# Editing a nanobody against a bacterial YdhG-like protein

The target is a bacterial YdhG-like domain-containing protein.

Target sequence: MGAKGRRGPLVKRGAMPPDSAEKQLAGFLARFSPPIARLARAARTKLRQQLPGAVEMIYDNYYALVIGFGPTERPSEAILSIVAYPRHVSVAFLNGIELPDPEKRLAGDGKLVRHIRLQRASDLEDATVRALIREAVEHADAPFTKGRRRVIVRMVSAKQRPRRGML

Starting nanobody, numbered sequentially along the chain: QVQLQESGGGLVQAGGSLRLSCAVSGISVREYTMYWYRQAPGKQRELVAIIFVFGFTGYADSAKGRFTISRDNTKNTVYLQMDNLKPEDTAVYYCNAREGGDDYWGQGTQVTVSS

The two are predicted to dock like this:
Amino acid sequence: MGAKGRRGPLVKRGAMPPDSAEKQLAGFLARFSPPIARLARAARTKLRQQLPGAVEMIYDNYYALVIGFGPTERPSEAILSIVAYPRHVSVAFLNGIELPDPEKRLAGDGKLVRHIRLQRASDLEDATVRALIREAVEHADAPFTKGRRRVIVRMVSAKQRPRRGML
Amino acid sequence: QVQLQESGGGLVQAGGSLRLSCAVSGISVREYTMYWYRQAPGKQRELVAIIFVFGFTGYADSAKGRFTISRDNTKNTVYLQMDNLKPEDTAVYYCNAREGGDDYWGQGTQVTVSS
């Protein structure tokens, strides 16, 4: 595979391809404060349990670490995500406006996206939240198929804001 | 063939507004994280606004409260609404689309804010 050309500045991608997606995710989370990292990891565990077979798409971007969950690797088919910020963790419902929410558990005023700011990972076990997750699965553009999970690092930005809120 | 084409730049007086557009072909904007960057003469290119593939937005401190990024999936177009413009907003503004290993750029549109 040996195109060698020495052209101007080399185009660099984020990480070299040696690390597994799981190892990369662990590194991204380690940059957050321990309480935030623990909450994000615990939330991920609970969502994996509720979404068997989900493809996880990881974006380590300037503002936040995002773990998208969907039935396929197409980002447009993702249904929800964990968003880790320096000082809190949210679960976003990516077409949340479409979900029945009689308990008004969802927050946000965007066109489509709604979210729940987590106090603790067990918030995801609340009956109302479980119902919202089931509805998101029912509204998905593709079915979730049990089978081997995939975890894919989609993007690592060149810079990220401080993850521990030092500003 | 992927193309990003910015438009809507121009000359505007301080305090005024402009709406930049980034018309995209060859990819779907709903599948990509979309960015606006800007670069003034003699300065490094800086991030202005992001709309993440999942719909969240983010802004540089210099843009917060004045600029709004949005996208129209039906028109496959990304916008930057710029209000209360200041002379220091003078720059070439670039649209950028990123997903996985893909990294596509437009040619840029000039914004000039007169005092």
């Amino acid at each position: 595979m040996g195109a060698k050309g020495r052209r101007g500045p080399l185009v660099k991608r984020g990480a070299m391809p040696p690390d597994s997606a799981e190892k990369q995710l662990a590194g991204f989370l380690a940059r957050f404060s321990p309480p935030i990292a623990r909450l994000a990891r615990a939330a991920r565990t609970k969502l994996r349990q509720q979404l068997p077979g989900a493809v996880e798409m990881i974006y380590d971007n300037y503002y936040a670490l995002v773990i998208g969950f969907g039935p396929t690797e197409r980002p447009s088919e993702a249904i929800l995500s964990i968003v880790a910020y320096p000082r809190h963790v949210s679960v976003a419902f990516l077409n949340g406006i479409e979900l029945p929410d009689p308990e008004k558990r969802l927050a946000g005023d965007g066109k489509l996206v709604r979210h729940i700011r987590l106090q603790r990972a067990s918030d995801l076990e609340d009956a109302t939240v479980r119902a919202l997750i089931r509805e998101a699965v029912e509204h998905a553009d593709a079915p979730f198929t049990k089978g081997r999970r995939r975890v894919i690092v989609r993007m690592v930005s060149a810079k990220q804001r401080p993850r521990r809120g030092m500003l | 063939q992927v193309q990003l084409q910015e438009s809507g730049g121009g000359l505007v007086q301080a305090g005024g507004s402009l709406r930049l557009s980034c018309a995209v072909s060859g990819i779907s904007v709903r599948e990509y994280t979309m960015y606006w960057y800007r670069q003034a003469p003699g300065k490094q290119r800086e991030l202005v606004a992001i709309i993440f593939v999942f719909g969240f937005t983010g802004y540089a401190d210099s843009a917060k409260g004045r600029f709004t990024i949005s996208r129209d999936n039906t028109k496959n177009t990304v916008y930057l609404q710029m209000d209360n413009l200041k002379p220091e907003d003078t720059a070439v503004y670039y649209c950028n689309a990123r997903e996985g290993g893909d990294d596509y750029w437009g040619q840029g549109t000039q914004v000039t804010v007169s005092s």

The structures here were computed, so every effect on binding is a prediction rather than a measurement.

## Variant 1: p.Glu99Ile

The edit p.Glu99Ile, in CDR3, was predicted to be strongly deleterious. Glu99 had formed a salt bridge with the target's Arg154 and had lain against the target's Tyr59, hydrogen-bonding to it. The variant could not be placed reliably on the target, plausibly because isoleucine offers neither a charge nor a hydrogen-bonding side chain.

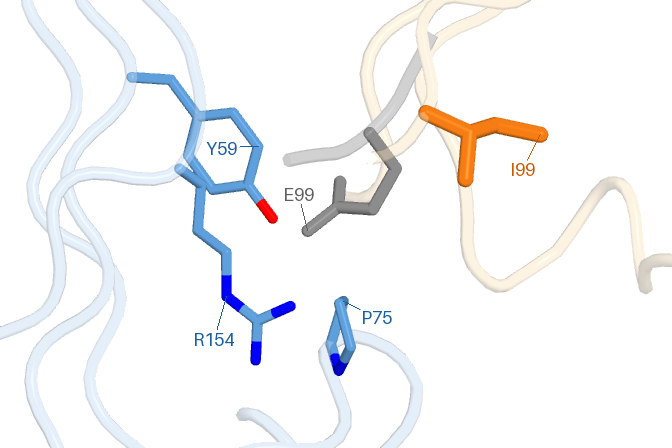
The edit p.Glu99Ile overlaid on the earlier pose near target Tyr59, Pro75 and Arg154, with the old side chain gray, the new one orange and target residues blue. Only one of the repeated predictions is pictured each time, with dashes for its possible hydrogen bonds; only those that persist from model to model count as bonds in the text.

## Variant 2: p.Val53Met + p.Phe54Val + p.Glu99Met

Together, p.Val53Met + p.Phe54Val + p.Glu99Met were predicted to be highly deleterious. In CDR2, Val53 had touched target Tyr59 and Pro75, while Phe54 filled a largely hydrophobic pocket that included Val66, Ala78 and Leu94. No dependable binding mode emerged. Valine may underfill that pocket, but the Glu99 salt bridge was removed too, so the blame cannot be divided.

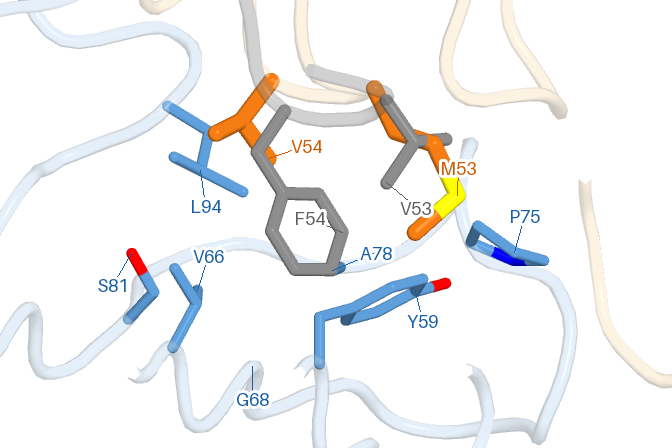
The edits p.Phe54Val and p.Val53Met overlaid on the earlier pose, among target Tyr59, Val66, Pro75 and Leu94.

## Variant 3: p.Glu31Arg + p.Gly100Ser

A strongly deleterious effect was predicted for p.Glu31Arg + p.Gly100Ser. Glu31 in CDR1 had paired with target Arg74 and hydrogen-bonded to Ser76, and Gly100 had bonded to target Arg154, backbone to backbone. The variant's placement was uncertain. Reversing the charge beside Arg74 could turn attraction into repulsion, though that edit was not tested alone.

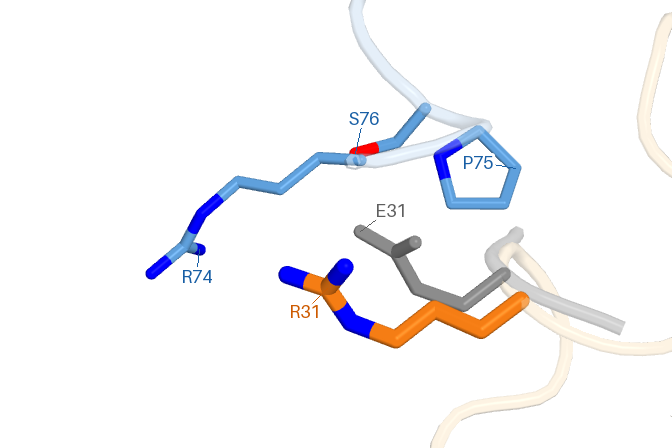
The edit p.Glu31Arg beside target Arg74, Pro75 and Ser76.

## Variant 4: p.Arg30Thr + p.Phe52Tyr + p.Gly101Glu

The combination p.Arg30Thr + p.Phe52Tyr + p.Gly101Glu was predicted to be severely deleterious. The nanobody's Arg30 had rested on target Ser76 and its Phe52 on the loop residues Asn61 and Tyr63, while Gly101 had no lasting partner. With no trustworthy model of the complex, the shorter side chain, added hydroxyl and new negative charge all remained suspects.

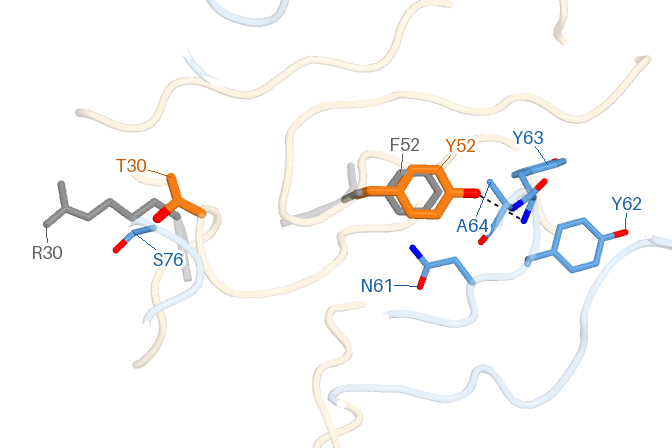
The edits p.Phe52Tyr and p.Arg30Thr with target Asn61, Tyr63, Ala64 and Ser76.

## Variant 5: p.Phe52Met + p.Phe56Met + p.Gly101Arg

The set p.Phe52Met + p.Phe56Met + p.Gly101Arg was predicted to be beneficial. In CDR2, Met52 kept target Asn61 and exchanged Tyr63 for Ala64, while Met56 kept Ala92 and Val113 and exchanged Val83 for His115. Arg101 reached target Leu10, and the nanobody's Ile50 gained contact with Asn61.

Flexible methionines may follow these surfaces better than rigid rings, although no single edit can take the credit. All three were carried forward in the best design so far.

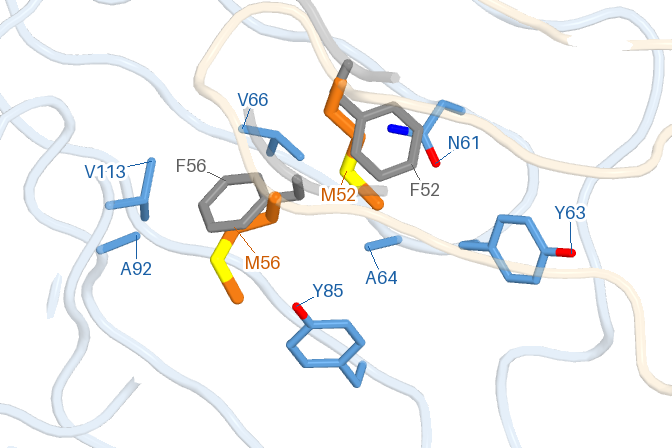
The edits p.Phe56Met and p.Phe52Met with target Asn61, Tyr63, Ala64, Ala92 and Val113.

## Variant 6: p.Phe54Ile + p.Met56Tyr

Against that new baseline, p.Phe54Ile + p.Met56Tyr was predicted to be strongly deleterious. Phe54's pocket had by then also included target Met57 and Ser81, and Met56 had covered the neighbouring strand surface. The variant found no convincing position. Isoleucine may have left the pocket partly empty, or tyrosine may have fitted poorly next door.

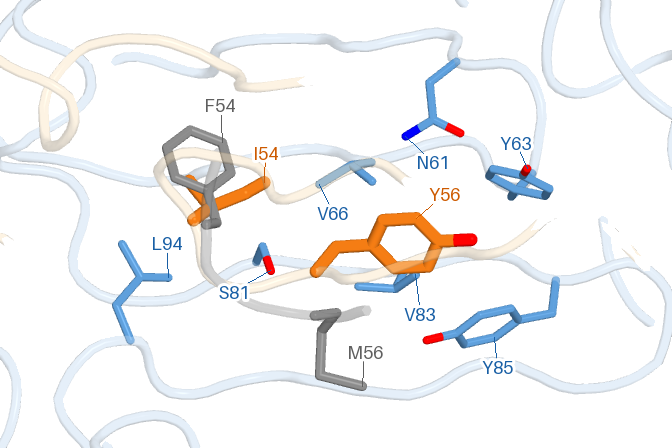
The edits p.Phe54Ile and p.Met56Tyr near target Val66, Ser81, Val83, Tyr85 and Leu94.

## Variant 7: p.Val53Thr + p.Tyr59Phe + p.Gly100Tyr

The prediction for p.Val53Thr + p.Tyr59Phe + p.Gly100Tyr was highly deleterious. Val53 had leaned on the target's Tyr59. The nanobody's own Tyr59, in CDR2, had made a backbone hydrogen bond to target Tyr63, and Gly100 one to Arg154. The new arrangement could not be resolved, but a polar group at 53 or a bulky ring at 100 could have disturbed the close fit.

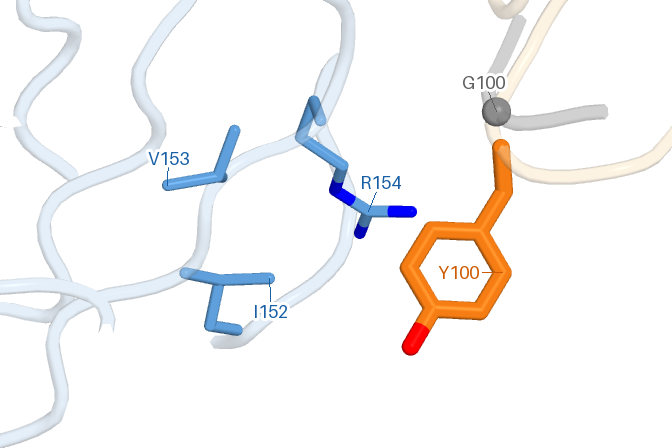
The edit p.Gly100Tyr beside target Ile152, Val153 and Arg154.

## Variant 8: p.Arg30Leu + p.Tyr59Leu + p.Gly100Ser

Combining p.Arg30Leu + p.Tyr59Leu + p.Gly100Ser was predicted to be severely deleterious. In the best design so far, Arg30 hydrogen-bonded to the backbone of target Ser76, which a leucine side chain cannot do. Nanobody positions 59 and 100 had bonded through their backbones, so their edits are harder to judge, and the modelled complex was too uncertain to help.

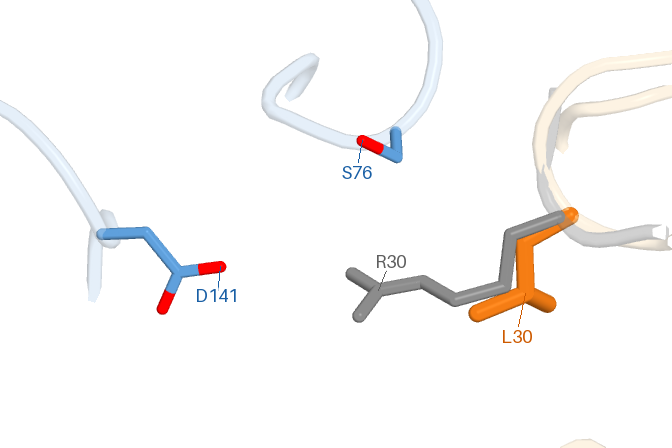
The edit p.Arg30Leu overlaid on the earlier pose, near target Ser76 and Asp141.

## Variant 9: p.Tyr59Trp + p.Arg101Ile

The pair p.Tyr59Trp + p.Arg101Ile was predicted to be strongly deleterious. The nanobody's Tyr59 had bonded to target Tyr63 through its backbone, and Arg101 had lain against target Leu10. Isoleucine might seem a natural partner for leucine, yet no reliable complex formed. Tryptophan's bulk or the loss of arginine's reach and charge could be responsible.

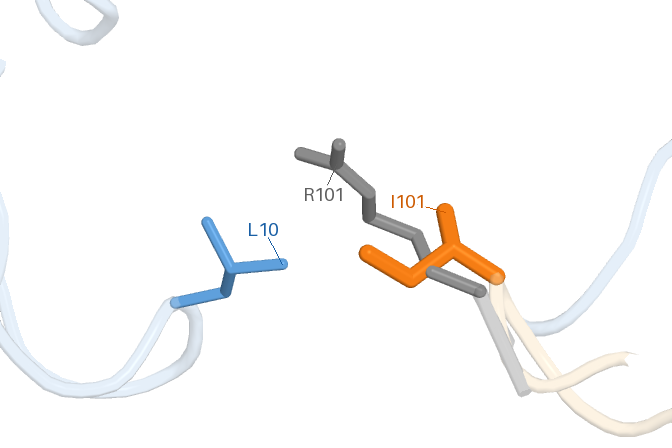
The edit p.Arg101Ile overlaid on the earlier pose, beside target Leu10.

## Variant 10: p.Tyr35Ser + p.Met52His

The edits p.Tyr35Ser + p.Met52His were predicted to be deleterious. Tyr35 in CDR1 had grazed target Met155, whereas serine made no consistent contact. His52 hydrogen-bonded to target Asn61 and met Tyr59 and Val66, leaving Ala64 behind.

Elsewhere, the nanobody gained contacts with target Pro75, Met155 and Gly5, but its Ile50, Phe54 and Met56 lost Asn61, Met57 and Ala92, respectively. The gains apparently did not make up for the disturbed CDR2 packing.

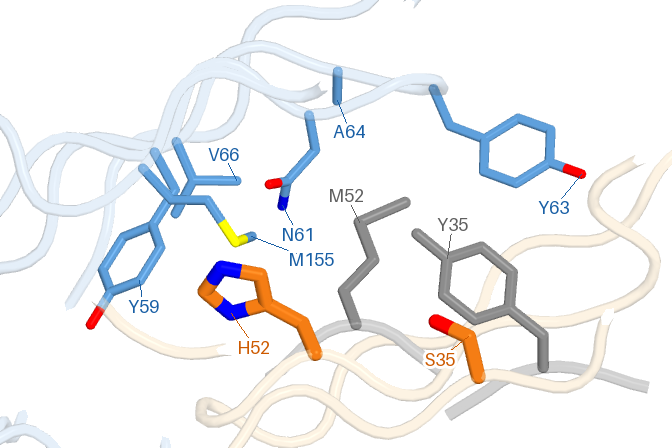
The edits p.Met52His and p.Tyr35Ser with target Tyr59, Asn61, Val66 and Met155.

## Variant 11: p.Gly100Asp

On its own, p.Gly100Asp was predicted to be highly deleterious. Asp100 kept glycine's backbone hydrogen bond with target Arg154, so the contacts do not explain the result. It formed no salt bridge, a reminder that putting an acid near an arginine does not guarantee a pairing.

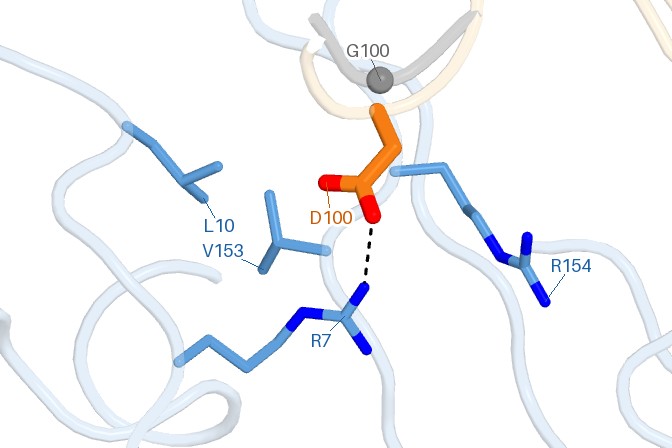
The edit p.Gly100Asp near target Arg7, Leu10, Val153 and Arg154.

## Variant 12: p.Tyr59Met + p.Gly100Ser

A beneficial effect was predicted for p.Tyr59Met + p.Gly100Ser. Met59 and Ser100 preserved the backbone hydrogen bonds to target Tyr63 and Arg154, respectively, and these unchanged contacts leave the gain unexplained. Ser100 was evidently acceptable here, which suggests that its companion edits caused the trouble in variants 3 and 8. Both edits joined the best design so far.

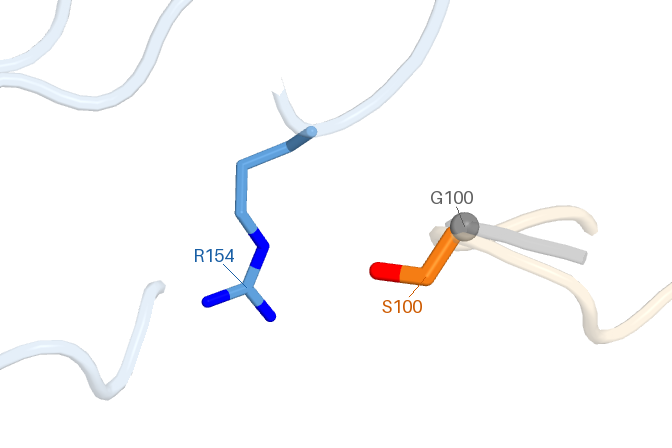
The edit p.Gly100Ser beside target Arg154.

## Variant 13: p.Gly55Arg + p.Gly58Tyr + p.Ser100Asn

Taken together, p.Gly55Arg + p.Gly58Tyr + p.Ser100Asn were predicted to be strongly deleterious. The two CDR2 glycines had only brushed target Val113 and Tyr63. Arg55 now touched target Leu112 and hydrogen-bonded to the Leu94 backbone, Tyr58 rested on Tyr63, and Asn100 kept the backbone bond to Arg154.

However, the nanobody shifted. Its Val53 gained target Pro75, while Ile50, Met52 and Phe54 lost Asn61, Ala64 and Met57, respectively. The added bulk may have pushed CDR2 out of its seat.

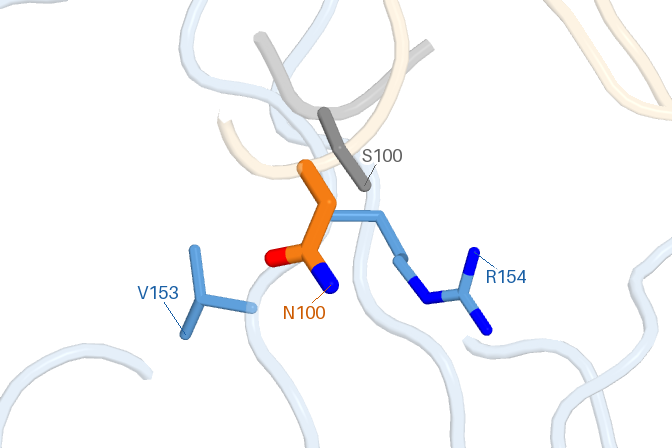
The edit p.Ser100Asn beside target Val153 and Arg154.

## Variant 14: p.Gly58Asn

The single edit p.Gly58Asn was predicted to be beneficial. Where glycine had only skimmed target Tyr63, asparagine nestled against both Tyr63 and Tyr85 and hydrogen-bonded to the latter. A compact amide seems well suited to tyrosines, which offer both a ring and a hydroxyl.

Ser100 also gained a hydrogen bond to the target's Arg154 backbone, although Met52 lost Asn61 and Ala64, and Thr33 lost Met155. Asn58 was kept in the best design so far.

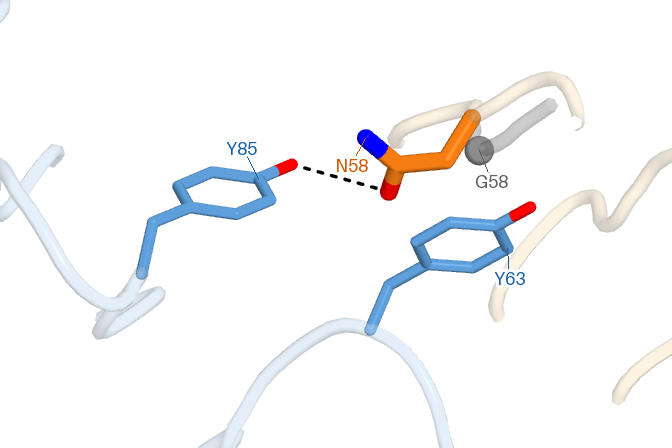
The edit p.Gly58Asn with target Tyr63 and Tyr85.

## Variant 15: p.Val53Asp + p.Glu99Thr

For p.Val53Asp + p.Glu99Thr, the predicted effect was severely deleterious. Both original residues had touched the target's Tyr59, and the variant had no well-defined placement. Aspartate put a charge where a nonpolar side chain had met that ring, and threonine could not form a salt bridge with Arg154. Either might have been enough.

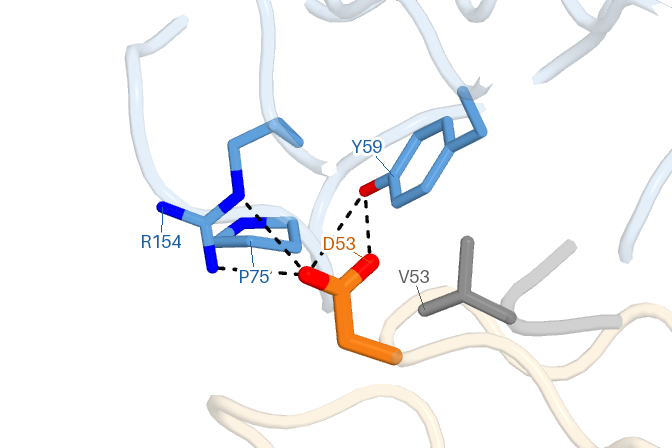
The edit p.Val53Asp near target Tyr59, Pro75 and Arg154.

## Variant 16: p.Gly55Asp + p.Glu99Asp

The double edit p.Gly55Asp + p.Glu99Asp was predicted to be highly deleterious, and the resulting complex was unreliable. Asp99 kept glutamate's charge but may have been too short to engage both target Tyr59 and Arg154. Alternatively, nanobody position 55, which had just grazed target Val113, may need glycine's small size and flexibility.

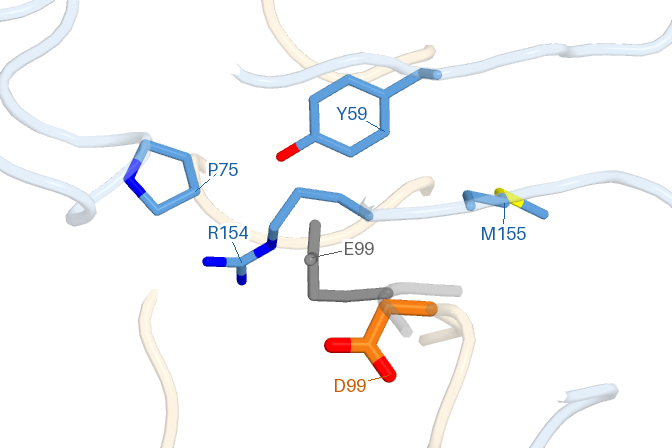
The edit p.Glu99Asp with target Tyr59, Pro75, Arg154 and Met155.

## Variant 17: p.Met56Asn + p.Ser100Gly

The pair p.Met56Asn + p.Ser100Gly was predicted to be strongly deleterious. Met56 had sat against target Ala92, Val113 and His115, whereas the shorter, polar asparagine made only glancing contacts on that face. Gly100 kept the backbone bond to Arg154 but lacked serine's additional one. The nanobody's Asn58 also lost target Tyr85, and Phe54 lost Ser81, suggesting that CDR2 had loosened more widely.

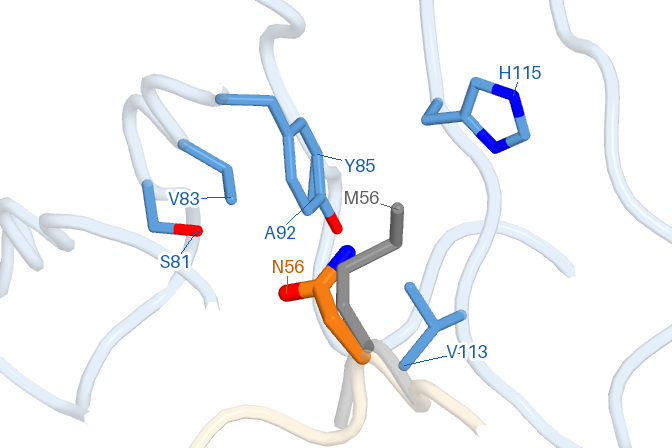
The edit p.Met56Asn among target Ser81, Val83, Tyr85, Ala92, Val113 and His115.

## Variant 18: p.Arg30Lys

The edit p.Arg30Lys was predicted to be neutral. Lysine stayed against target Ser76 but lost arginine's hydrogen bond to its backbone. That bond therefore seems dispensable, at least when a long, positive side chain remains. Arg30 was retained.

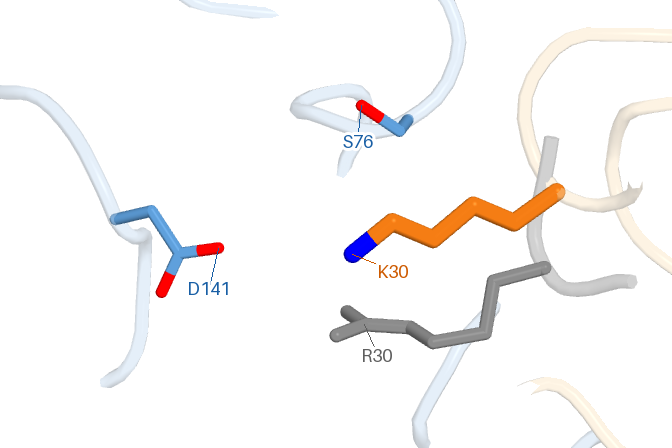
The edit p.Arg30Lys near target Ser76 and Asp141.

## The final design

Variant 14 was the best overall, carrying p.Phe52Met + p.Phe56Met + p.Gly58Asn + p.Tyr59Met + p.Gly100Ser + p.Gly101Arg. Together, these edits were predicted to be strongly beneficial relative to the start, and the interface was modelled with confidence.

Final sequence: QVQLQESGGGLVQAGGSLRLSCAVSGISVREYTMYWYRQAPGKQRELVAIIMVFGMTNMADSAKGRFTISRDNTKNTVYLQMDNLKPEDTAVYYCNARESRDDYWGQGTQVTVSS

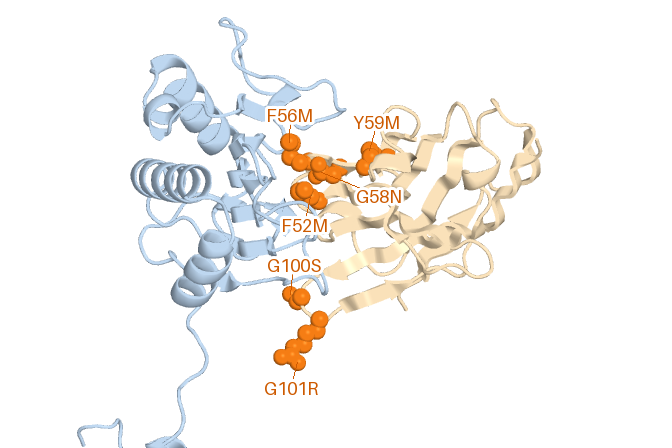
The final complex, with the target pale blue, the nanobody pale orange and the side chains that differ from the start as orange spheres.

## What this target wants from a binder

The predictions favor a CDR2 fitted closely to the target's strands and Tyr63 loop. Nanobody Phe54 supplied a large ring for the pocket around target Val66, Ala78 and Leu94, with the small, nonpolar Val53 against target Tyr59 and the flexible Met56 over Ala92, Val113 and His115. These preferences come from combined edits, whereas the predicted benefit of Asn58, a compact amide meeting target Tyr63 and Tyr85, was seen in isolation.

In CDR3, they favor Glu99 spanning the target's Tyr59 and Arg154, since every variant replacing it fared far worse. Beside it, a small, uncharged Ser100 bonded to the Arg154 backbone.

Around the edges, nanobody Glu31 and a long, basic residue at 30 met target Ser76. Leu47, Ile50 and the backbones of Met59 and Ala60 held the target's Tyr63 loop, and framework Asp72 formed a salt bridge with target Lys111.

The predictions argue most directly against isoleucine at nanobody position 99 and aspartate at 100. More tentatively, they disfavor shrinking Phe54, putting polar residues at 53 or 56, replacing Gly55 or reversing the charge at 31. New contacts were not enough in themselves, as some variants gained them while disturbing CDR2 and were predicted to bind less well.